Student: The target is a DUF3833 domain-containing protein from Pseudomonadota, possibly just one domain of it. Its site spans strands and loops, mixing hydrophobic side chains with mostly positive charges.

The target sequence is: MKPEDYANTTPALDLEAYFTGNVRAWGLFQDRFGKVRRQFTVDIRGYAEDGEQVLEEDFVYLDGEQDRRVWRLKRLDEHTYEGRAADVDGVAVGKLYGQAFNFRYVLNLPIGTRVVKVNFDDWMFMHEDGVLVNRAVMSKFGIRLGEVTLFFQKRDHDPV

The starting design, an 86-residue minibinder, is: DEEFSEEDIERGEELLEEYADLIRNAKSSDQIGDAAIQLMFDPKLDELPDPVKAEVLRKLIEIVEKHPFRKENILPLLREMLGKFQ

How do the two meet?

Tutor: All structures here are modeled, so every effect on binding is a prediction rather than a measurement. Binder helices 2, 3 and 5 cover the target's loop residues F33 and F141 and strand residues I143 and L145, with acidic side chains reaching the surrounding lysines and arginines. Substitutions are always in the binder, and each mutant is built on and compared with the reference, the best design so far.

Student: What happens with D to N at position 34 and L to R at position 77?

Tutor: Predicted affinity falls sharply, and the mutant has no reliable placement. In the reference, D34 on helix 2 forms salt bridges with target K35 and R37, while L77 on helix 5 lies against target R32 and F33. Asparagine removes a complementary charge and arginine brings a positive one near R32, so either could be responsible.

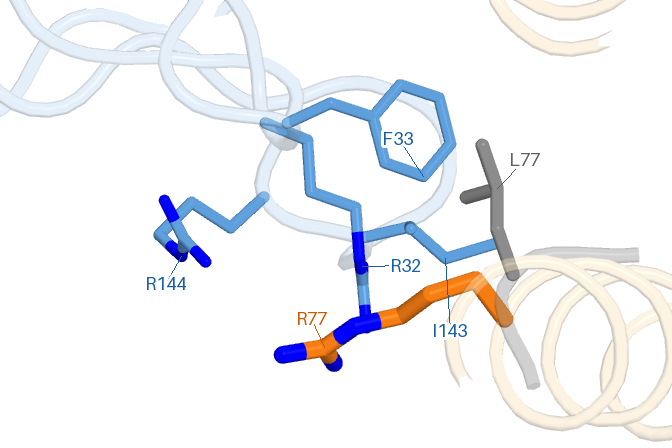
L to R at position 77, overlaid on the reference pose near target R32, F33 and I143, with the old side chain gray, the new one orange and target residues blue. Here and below, any dashes link polar atoms that lie close in one sampled model; the text goes by what most predictions agree on, which may be fewer bonds.

Student: How about D to Q at position 46, E to Q at 47, N to F at 73 and K to I at 84?

Tutor: The set is computed to be strongly unfavorable. On helix 3, salt bridges to target K140 and R114 become neutral hydrogen bonds, and Q46 also reaches the backbone of target V115 and K117. F73 and I84 keep their predecessors' partners, target F33 and I143. Binder M40 loses its backbone hydrogen bond to K140. Weaker charge pairing is one plausible cause.

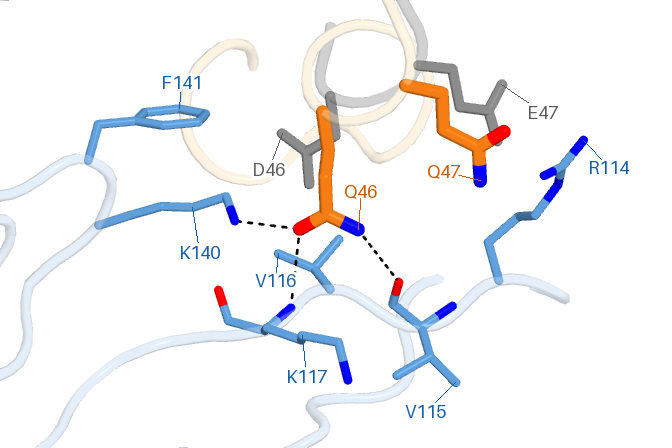
D to Q at position 46 and E to Q at 47, near target R114, V115, K117 and K140.

Student: And L to R at position 77 with F to Y at 85?

Tutor: Predicted affinity drops steeply, leaving the binding geometry uncertain. Tyrosine adds a hydroxyl to the helix 5 ring that contacted target F141. Arginine at 77 recurs, this time with D34 intact, which raises suspicion of it without isolating it.

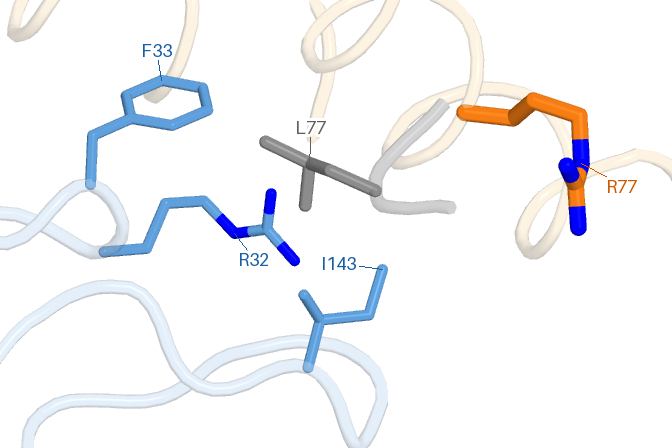
L to R at position 77, with target R32, F33 and I143.

Student: What about D to G at position 34, K to I at 44, N to D at 73 and E to Y at 80?

Tutor: These are computed to be highly unfavorable, with no dependable pose. Binder K44 only grazed target R114, but N73 touched target F33, and D34 and E80 both made salt bridges, the latter with target R32. Removing those acids may hurt, and glycine could also loosen helix 2.

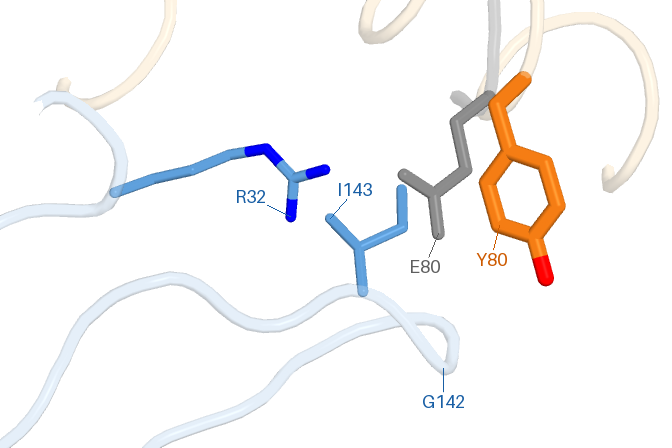
E to Y at position 80, beside target R32, G142 and I143.

Student: What comes of F to L at position 41 and M to L at 81?

Tutor: Predicted affinity rises, and this becomes the reference. On helix 2, F41 touched target L109, M138 and L145, whereas L41 retains only L145. On helix 5, L81 keeps methionine's contact with target I143 and adds F141. The gain comes despite losing binder M40's backbone hydrogen bond and binder E80's salt bridge. Leucine may fit better at either position, but the pair shares the credit.

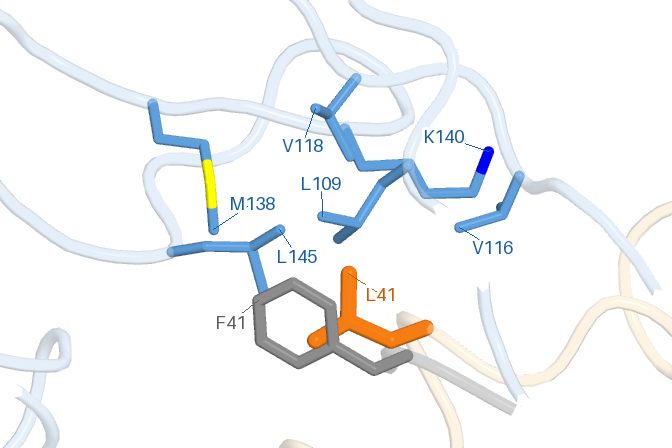
F to L at position 41, among target L109, M138 and L145.

Student: Suppose we take D to E at position 46 and L to F at 81?

Tutor: The pair is computed to be unfavorable. E46 keeps the salt bridge to target K140 and also touches F141, while F81 has the same partners as leucine. Binder E80 regains its salt bridge, but on helix 3, P43 loses target I111 and L45 loses F141. The larger side chains may be displacing their neighbors.

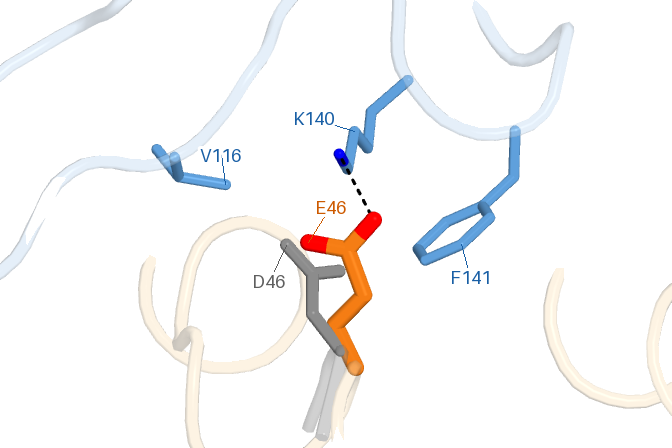
D to E at position 46, near target V116, K140 and F141.

Student: What do E to L at position 47 and L to K at 77 do?

Tutor: Predicted affinity falls a long way, and no convincing complex emerges. Leucine cannot replace the salt bridge to target R114. Lysine, like arginine, puts a positive charge where the binder met target R32 and F33, probably a poor match.

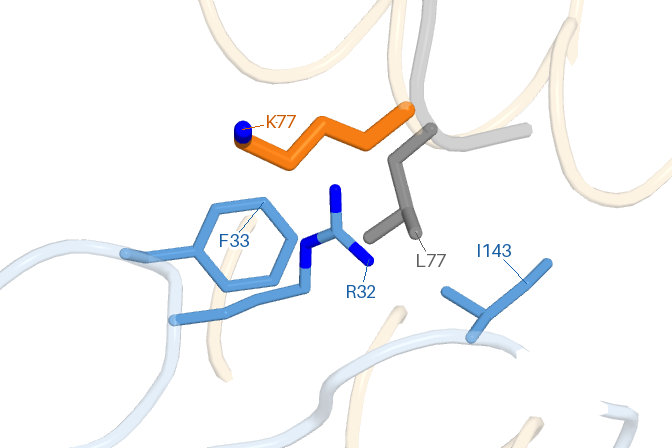
L to K at position 77, with target R32, F33 and I143.

Student: And I to L at position 74 with L to F at 81?

Tutor: Predicted affinity falls. L74 on helix 5 still meets target F33, and F81 still meets target F141 and I143. Binder L45 loses F141, as in the other mutant carrying F81, suggesting that the ring crowds this spot.

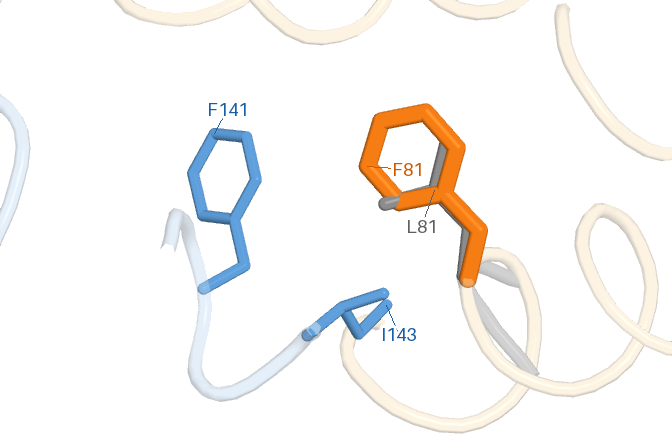
L to F at position 81, against target F141 and I143.

Student: How about M to L at position 40, L to I at 77, E to V at 80 and K to F at 84?

Tutor: The combination is computed to be very unfavorable, and its placement is unresolved. Binder M40, E80 and K84 all bordered target I143, so much of that pocket changes at once. Isoleucine and valine also suit helices less well, which could unsettle helix 5. Extra hydrophobicity is apparently not enough.

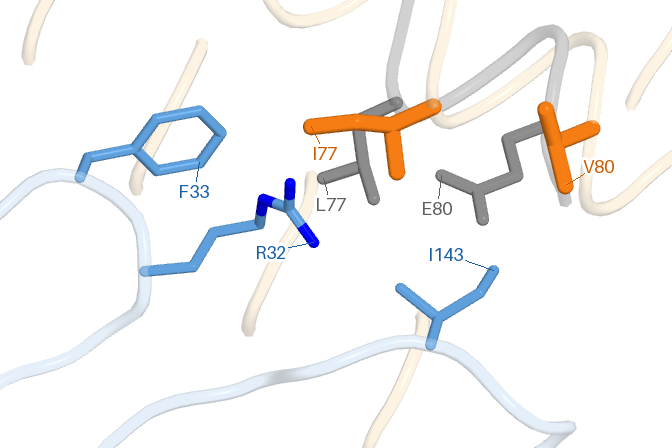
L to I at position 77 and E to V at 80, near target R32, F33 and I143.

Student: What about L to Q at position 41, L to I at 45, D to S at 46 and N to R at 73?

Tutor: There is a large fall in predicted affinity, with no trustworthy pose. Glutamine makes the contact with target L145 polar, isoleucine reshapes a partner of target F141, serine gives up the charge facing target K140, and arginine adds charge beside target F33. Any could contribute.

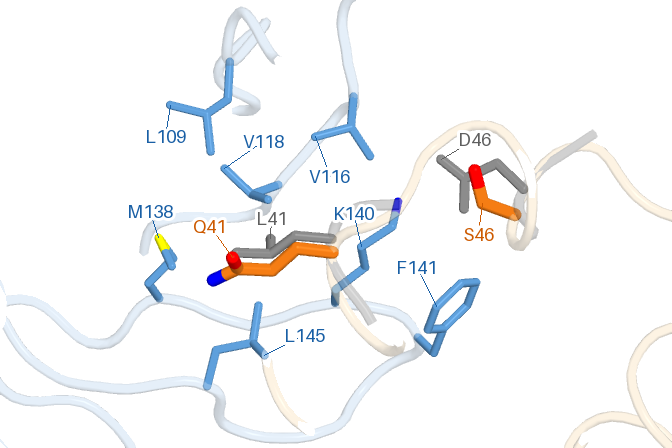
L to Q at position 41 and D to S at 46, superimposed on the reference pose near target K140, F141 and L145.

Student: What follows from D to E at position 46 and F to S at 85?

Tutor: Predicted affinity declines. E46 holds target K140 and touches F141, but little S85 makes no lasting contact. Although binder M40 picks up F141, binder L45 loses it and P43 loses target I111. Removing the ring at 85 plausibly leaves F141 less well covered.

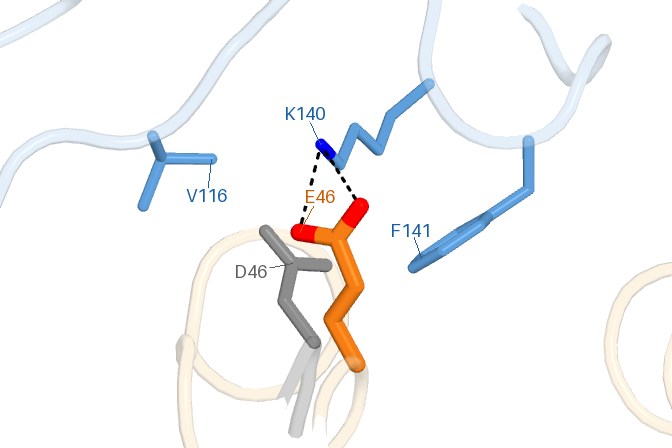
D to E at position 46, alongside target V116, K140 and F141.

Student: And D to E at position 46, L to M at 77, E to Y at 80 and F to V at 85?

Tutor: Together they are computed to be strongly unfavorable. E46 keeps its salt bridge and Y80 stays against target I143. M77 trades target R32 for I143, binder L81 and K84 both lose I143, and V85 has no steady partner. Helix 5 seems to sit differently, and new contacts from binder M40, L41 and K71 apparently do not compensate.

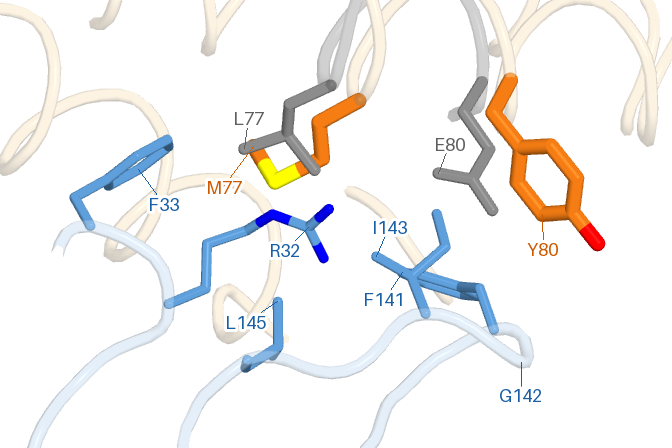
L to M at position 77 and E to Y at 80, near target R32, F33 and I143.

Student: What happens with L to I at position 41 and E to K at 47?

Tutor: Predicted affinity is essentially unchanged, so the reference stays. I41 keeps target L145 and adds I111, while K47 loses the salt bridge to target R114. Either that bridge matters little or the added packing offsets it.

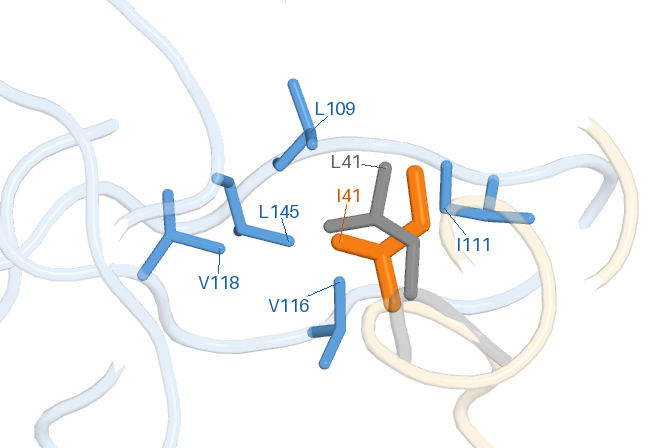
L to I at position 41, near target I111 and L145.

Student: How about M to W at position 40 and P to Q at 43?

Tutor: Predicted affinity falls heavily. W40 spreads beyond target I143 and L145 to R32, K140, F141 and R144, and hydrogen-bonds with K140. Q43 keeps target R114 but loses I111. The broader contacts do not explain the result; tryptophan may be too bulky, or proline may help shape the start of helix 3.

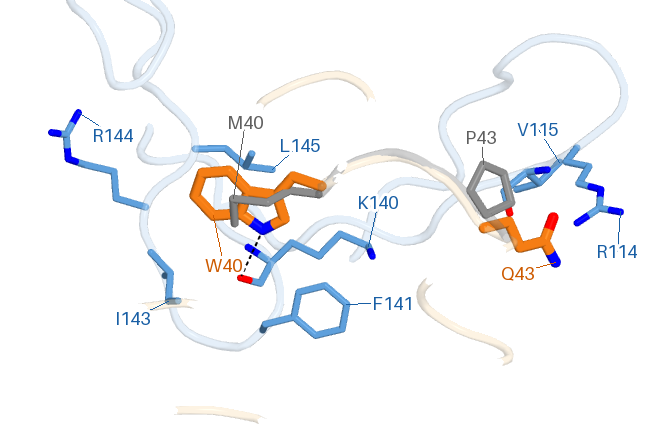
M to W at position 40 and P to Q at 43, with target R114, K140, F141, I143 and L145.

Student: What about K to F at position 44, L to I at 45, L to M at 81 and F to M at 85?

Tutor: This mutant is computed to be very unfavorable. F44 settles against target R114, but binder positions 45, 81 and 85 all lose target F141. Binder M40 gains F141 and its backbone hydrogen bond, yet dismantling the cluster around that ring probably costs more.

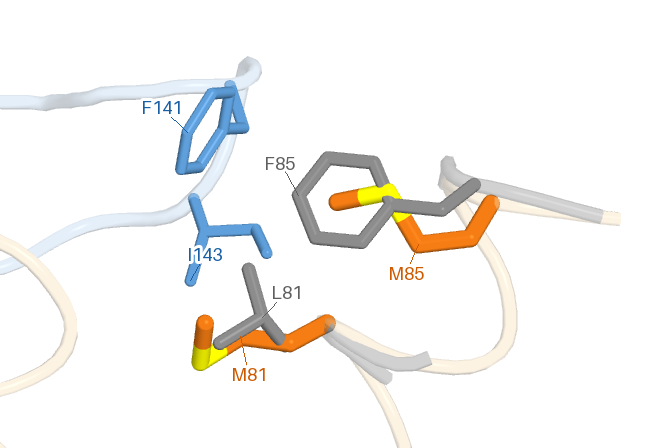
L to M at position 81 and F to M at 85, beside target F141 and I143.

Student: And L to I at position 22, I to L at 37, K to R at 44 and E to D at 47?

Tutor: Predicted affinity rises, making this the reference. Position 22, on helix 1, stays off the interface, and R44 only brushes target R114, as lysine did. D47 preserves the salt bridge to R114. Binder L37, on helix 2, keeps target R32 and F33 and adds D31, while binder M40 recovers its backbone hydrogen bond to target K140. A better seated helix 2 could explain the gain, though no substitution is isolated.

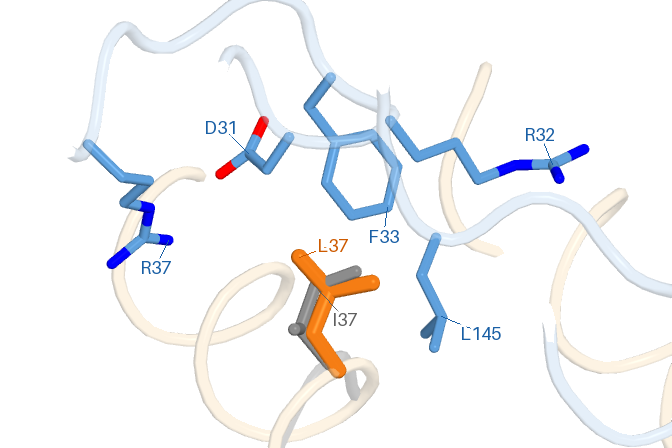
I to L at position 37, against target D31, R32 and F33.

Student: Which design is best overall?

Tutor: That one, with higher predicted affinity than the start and a confidently modeled interface. It carries I22, L37, L41, R44, D47 and L81.

Its sequence is: DEEFSEEDIERGEELLEEYADIIRNAKSSDQIGDAALQLMLDPRLDDLPDPVKAEVLRKLIEIVEKHPFRKENILPLLRELLGKFQ

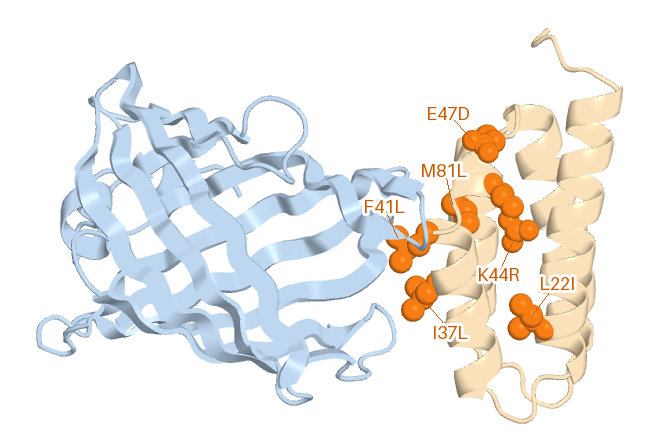
The final complex, with the target pale blue, the binder pale orange and side chains that differ from the start as orange spheres.

Student: So what does this target want from a binder?

Tutor: The predictions favor closely fitted hydrophobic side chains around its loop phenylalanines. Binder L37, I74 and L77, with N73, cover target F33, while L45, L81 and F85 surround target F141. Binder M40 meets target I143 and L145, leucine or perhaps isoleucine at 41 joins it on L145, and P43 covers target I111.

Around these they favor acids: binder D34 for target K35 and R37, D46 for K140, and E80 for R32. The acid at 47, facing target R114, looks more negotiable.

They argue against replacing L77, especially with a positive residue, against losing F85 or the acid at 34, and against bulky rings at 40 or 81. Since every mutant combines substitutions, these preferences remain inferences.